# Substitutions in a minibinder against ribosomal protein uL13

Our target was large ribosomal subunit protein uL13.

Target sequence: MAFNNQIEKKWYLIDAKDLVLGRMSTEIAKIITGKNKSSYTPHEDHGDYVIVINANKIYLSGNKLEQKKYYNHSGYPGGLRERKASEMKAKYPEEMVYRAVWGMVPHNKLGRKQIKKLFIYRDDKHPHQAQNPEKLEINLKKNN

Starting binder sequence: DEEALEAEFERFFERAKELLRERYPDLSEAEVEEKATYIALRVHATRRGPYEEYIRELVEEVGQ

Every structure and binding outcome here is a computed prediction, not a measurement.

## T46V

Carrying T46V, the binder was predicted to bind better than the starting design. This position sat in the loop after helix 2, where threonine and valine both rested against the target's E94 and Y98. Valine trades a hydroxyl for a methyl, which probably suited the tyrosine ring. Next door, binder R47 gained a backbone hydrogen bond to target I120. This mutant became the current lead.

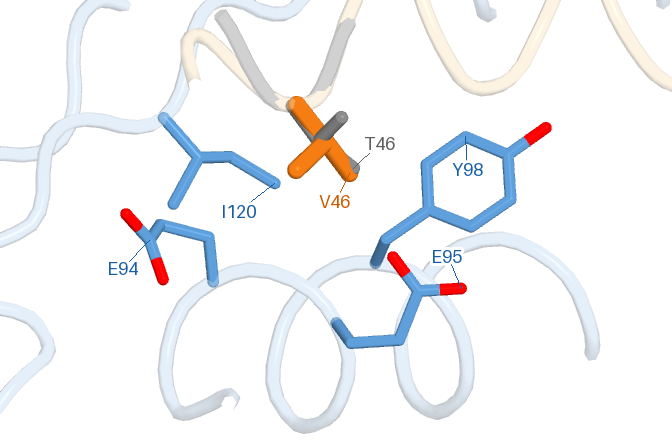
T46V near target E94, E95, Y98 and I120, with the old side chain gray, the new one orange and target residues blue. These views use one predicted model apiece and draw its polar contacts as dashes; the text follows the consensus of the predictions, so the two can differ.

## L41H

I'd call L41H a heavy loser for predicted binding. The leucine, on helix 2, had nestled against target R112, I115 and K116; with histidine, the binder could not be placed with confidence. Arginine and lysine have long hydrocarbon stems, so this patch was probably too greasy for a polar ring.

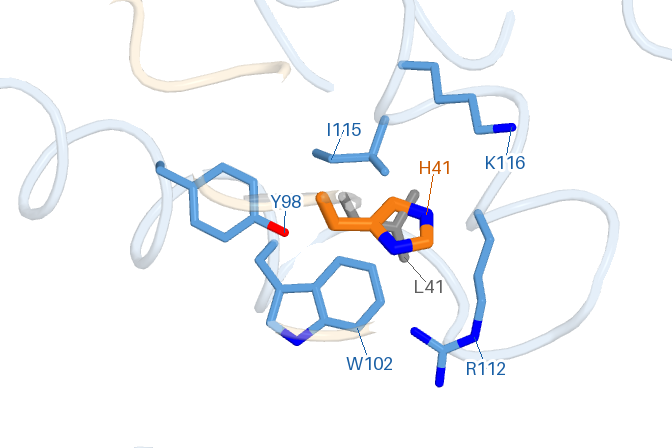
L41H with target W102, R112, I115 and K116.

## D1S

For binding to the target, D1S was predicted to be beneficial. The binder's first residue only grazed target Q131, whether aspartate or serine, so the contacts did not explain the gain. The substitution joined T46V in the current lead.

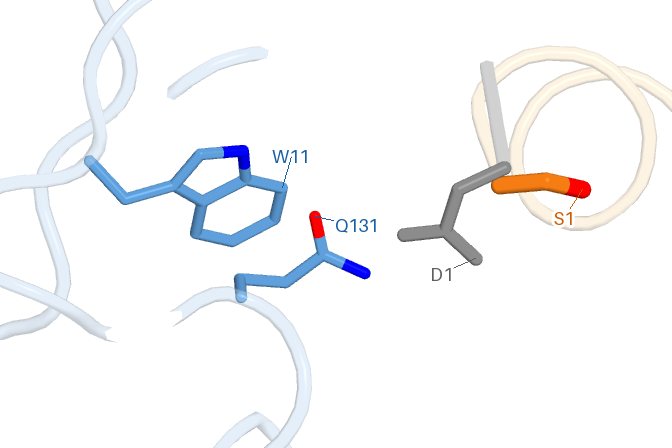
D1S with target W11 and Q131.

## E61T

According to the prediction, the E61T mutant bound much like the current lead. On helix 3, the glutamate had brushed target N72, H73 and R83, while threonine brushed H73, S74 and G75. One set of faint contacts replaced another, and the substitution was not kept.

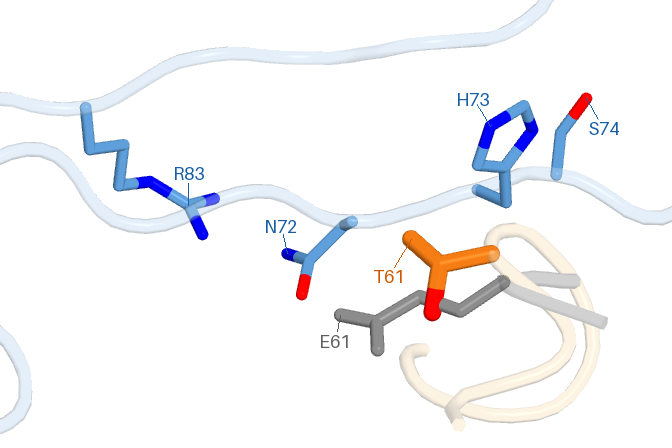
E61T with target N72, H73, S74 and R83.

## H44N

What H44N produced in the model was tighter binding. The histidine, late in helix 2, had leaned on target K116 and F119. Asparagine instead made a hydrogen bond to the backbone of K116, and binder L5 picked up target Y49. A small, well-placed amide may have been worth more here than a ring. The current lead now carried D1S, H44N and T46V.

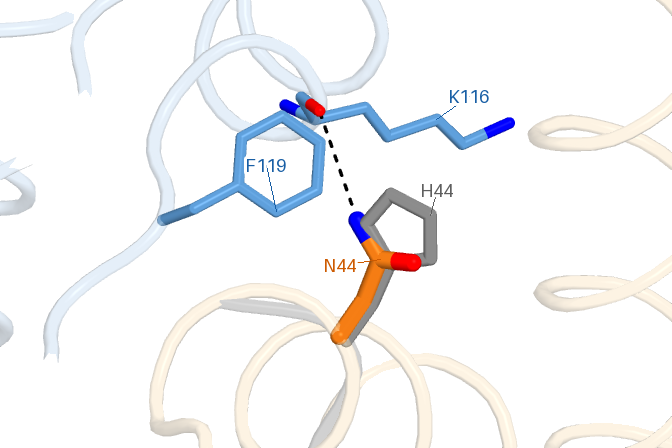
H44N with target K116 and F119.

## L58M

Carrying L58M, the binder was essentially unchanged in predicted binding. Neither side chain at this helix 3 position held a lasting contact with the target, which presumably made the hydrophobic swap easy to absorb. The current lead kept its leucine.

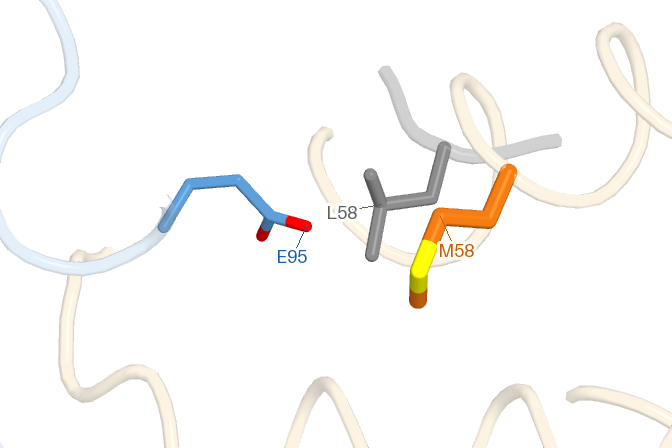
L58M with target E95.

## A45V

I'd call A45V neutral for modelled binding. At the end of helix 2, alanine had touched target Y98 and shared a backbone hydrogen bond with I120. Valine preserved both and added packing against target I115, L118 and I120. Notice that more contact brought no clear benefit, and alanine stayed.

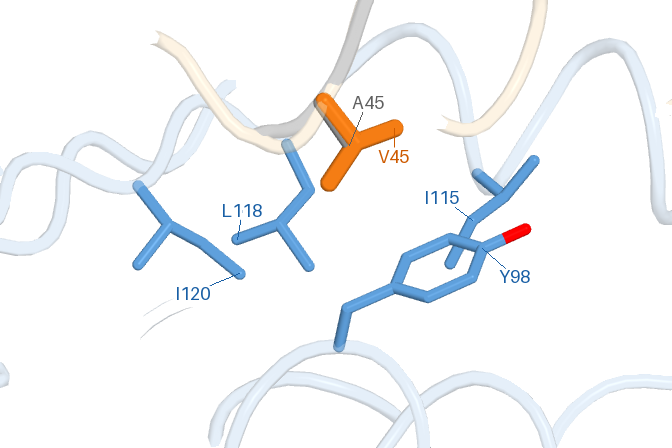
A45V with target Y98, I115, L118 and I120.

## V62W

For predicted binding, V62W was neutral. The valine, on helix 3, had lain against target Y76, with a backbone hydrogen bond to S74. Tryptophan lost both, while binder R48 gained contact with target Y92. Either that compensated or this end of the binder contributed little. The mutant was set aside.

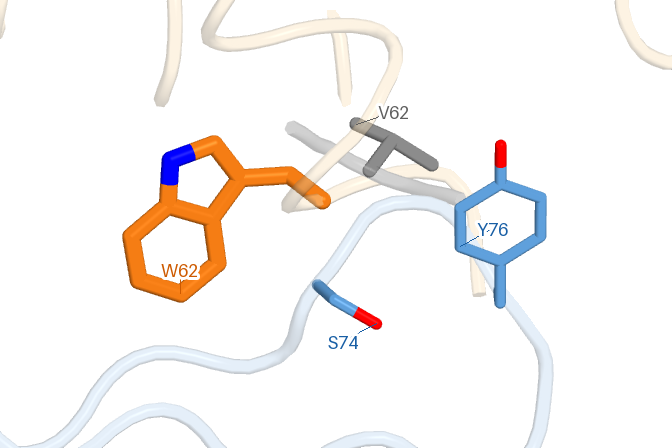
V62W with target S74 and Y76.

## E2M

According to the prediction, the E2M mutant bound about as well as the current lead. The glutamate, at the start of helix 1, had only skimmed target K9 and Y49. Methionine settled onto Y49, but binder L5 lost that same partner, so the effects may have cancelled. It was not carried forward.

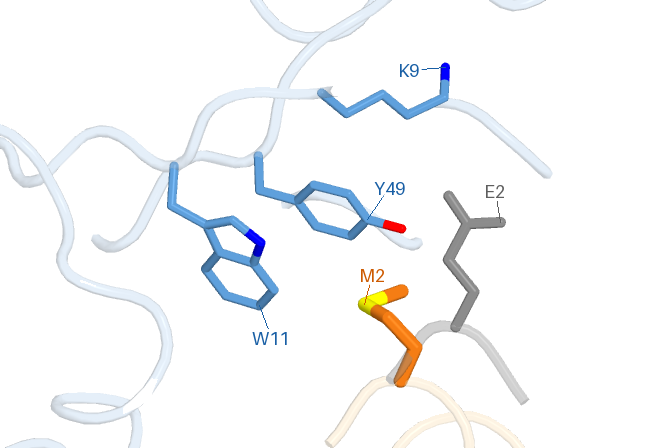
E2M with target K9, W11 and Y49.

## E2K

What E2K produced was essentially unaltered binding in the model. Lysine scarcely reached target Y49, and binder L5 again lost that tyrosine. Since even reversing the charge mattered so little, I read position 2 as peripheral. The glutamate remained.

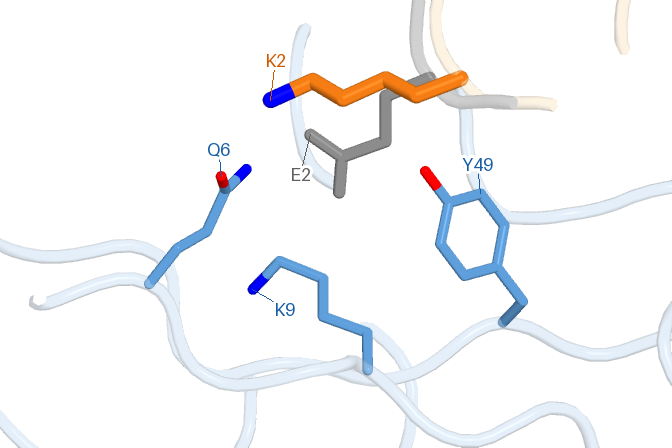
E2K with target Q6, K9 and Y49.

## L41F

Carrying L41F, the binder was impaired in predicted binding relative to the current lead. Phenylalanine met the same target residues as leucine: R112, I115 and K116. But binder N44 lost its hydrogen bond to K116, and binder Y38 came off target W102. The rigid ring may have nudged helix 2 out of its fit.

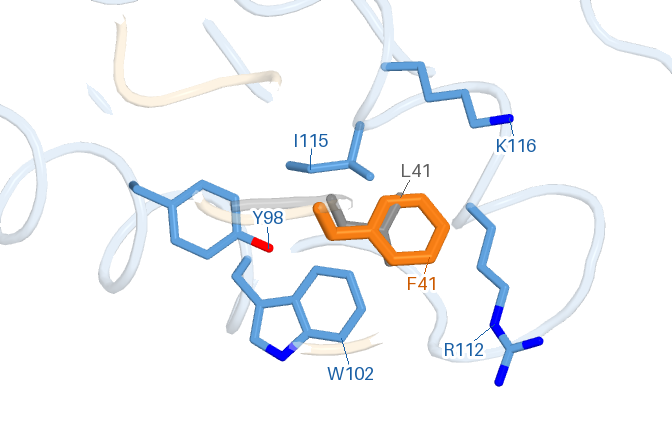
L41F with target W102, R112, I115 and K116.

## Y54T

I'd call Y54T a loser for computed binding. From helix 3, the tyrosine had formed a hydrogen bond to target E95. Threonine also has a hydroxyl, but it made no stable contact, most likely because it was too short to span the gap.

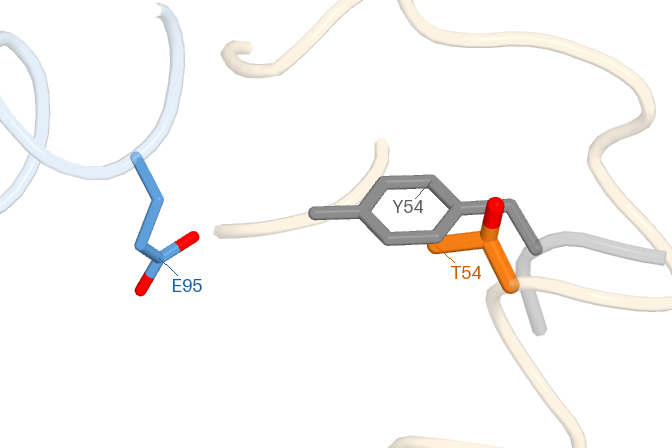
Y54T with target E95.

## R47L

For binding to the target, R47L was predicted to be severely detrimental. This loop arginine had lain along target F119 and Y121, its backbone bonded to that of I120. Leucine held none of these contacts, and the whole binder shifted: its L5 left target W11 and F119, and its E6 lost a salt bridge to target K116. That suggested the arginine helped anchor the pose.

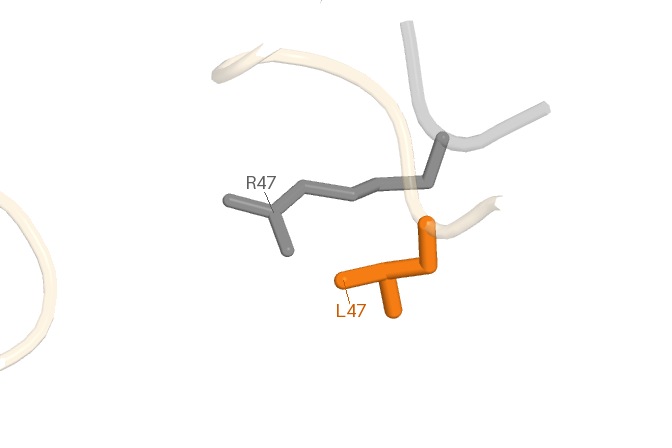
R47L, with the old binder laid onto the new pose and no target residue close enough to draw.

## F9D

According to the prediction, the F9D mutant bound far worse than the current lead. The phenylalanine, on helix 1, had pressed against target K116. Aspartate stayed in contact and even formed a salt bridge with it, but binder E6 lost its own bridge to that lysine. The binder apparently just exchanged one ion pair for another while giving up a large hydrophobic surface.

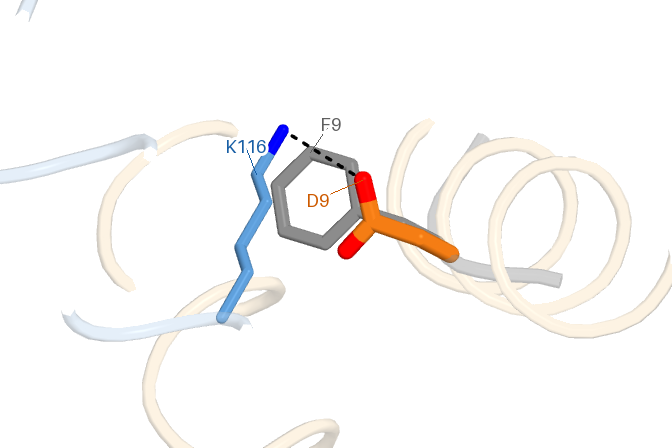
F9D with target K116.

## R47Y

What R47Y produced was much weaker predicted binding. Tyrosine retained the arginine's contact with target Y121 but lost F119 and the backbone hydrogen bond to I120. As with leucine, a side-chain change cost a backbone bond, perhaps because arginine's long, flexible chain let the loop sit close.

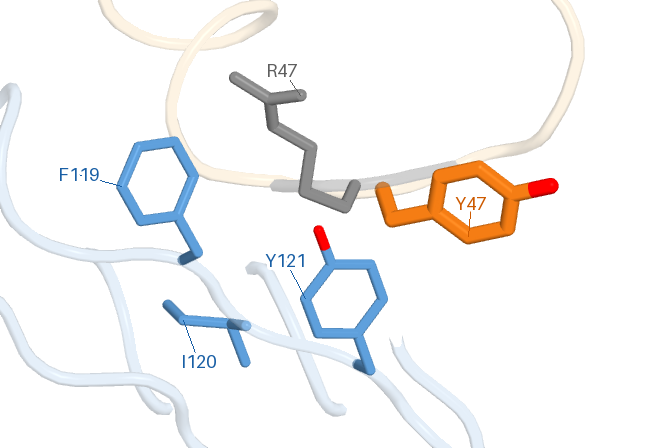
R47Y with target F119, I120 and Y121.

## L5A

Carrying L5A, the binder fell behind the current lead in modelled binding. From helix 1, leucine had reached into an aromatic cluster on the target, W11, Y49 and F119. Alanine had no lasting contact there, its lone methyl presumably too small to cover those rings.

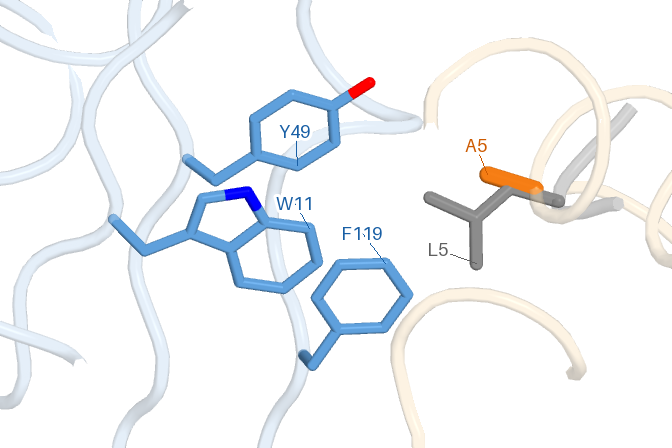
L5A with target W11, Y49 and F119.

## A45I

I'd call A45I a loser by a wide margin for predicted binding. Like valine, isoleucine kept alanine's contacts and added packing on target I115, L118 and I120, so its partners alone did not explain the drop. Elsewhere, binder Y38 lost target W102, and binder Q64 lost target S74. I suspect the extra carbon exceeded the available room.

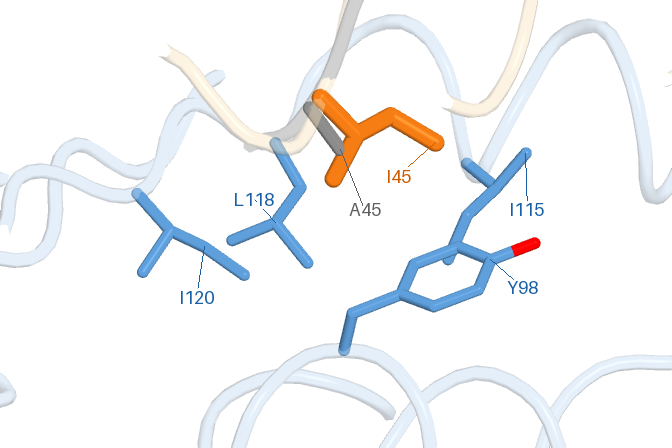
A45I with target Y98, I115, L118 and I120.

## L41W

For computed binding, L41W was strongly detrimental. Of leucine's partners on the target, tryptophan kept R112 but gave up I115 and K116. Its double ring was probably too bulky to seat where leucine had, in keeping with the milder penalty for phenylalanine.

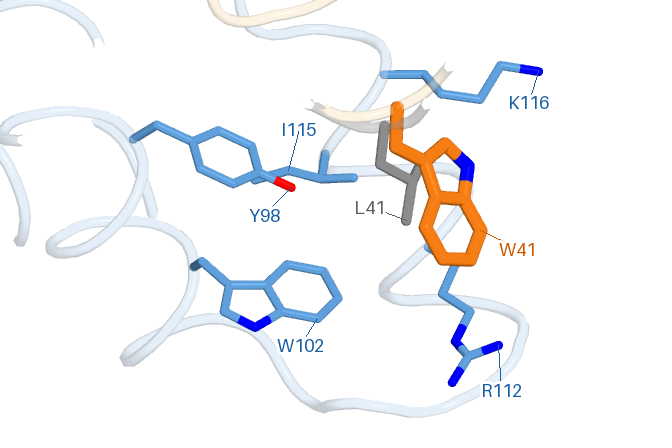
L41W with target W102, R112, I115 and K116.

## A45L

According to the prediction, the A45L mutant bound much more weakly than the current lead. Where alanine had fitted against target Y98 and bonded to the I120 backbone, leucine yielded no reliable pose. Crowding seemed the likely cause, given that valine was tolerated and isoleucine was not.

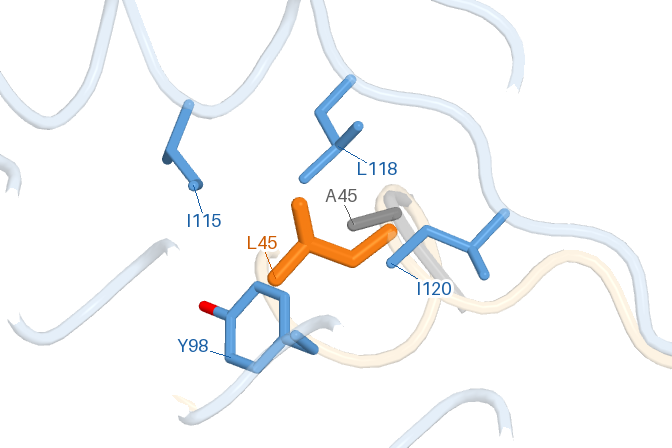
A45L laid onto the earlier design's pose, with target Y98, I115, L118 and I120.

## The design with D1S, H44N and T46V

The best design overall carried these three substitutions and was predicted to bind far better than the start, with a confidently modelled interface.

Final binder sequence: SEEALEAEFERFFERAKELLRERYPDLSEAEVEEKATYIALRVNAVRRGPYEEYIRELVEEVGQ

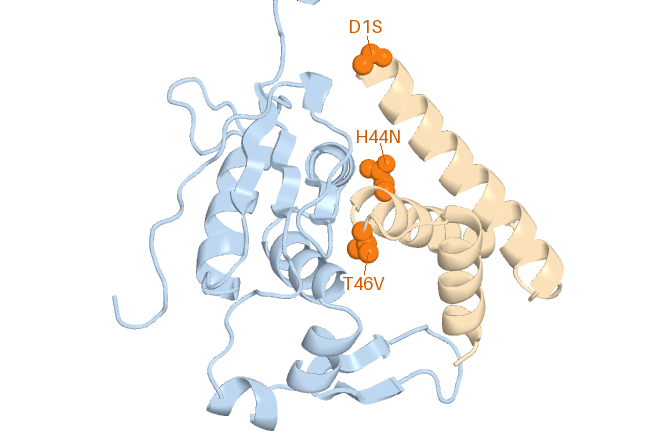
The whole final complex, with the target pale blue, the binder pale orange and side chains that differ from the start as orange spheres.

So what did this target want? The predictions favored an interface centered on the binder's helix 2 and the following loop. That meant leucine at 41 against target R112, I115 and K116, asparagine at 44 for the K116 backbone, and a small residue at 45. It also meant valine at 46 beside target Y98, and arginine at 47 along target F119 and Y121, with the backbones of 45 and 47 bonded to target I120.

Around that center, they favored a hydrophobic side chain at binder position 5 long enough to reach the target's aromatic cluster, phenylalanine at 9 against target K116, and tyrosine's reach from 54 to target E95. Serine was preferred to aspartate at position 1 for no evident reason, while positions 2, 58, 61 and 62 tolerated what was tried.

The things to avoid in the binder, by these predictions, were rings at 41, side chains larger than valine at 45, leucine or tyrosine at 47, aspartate at 9, and short side chains at 5 and 54.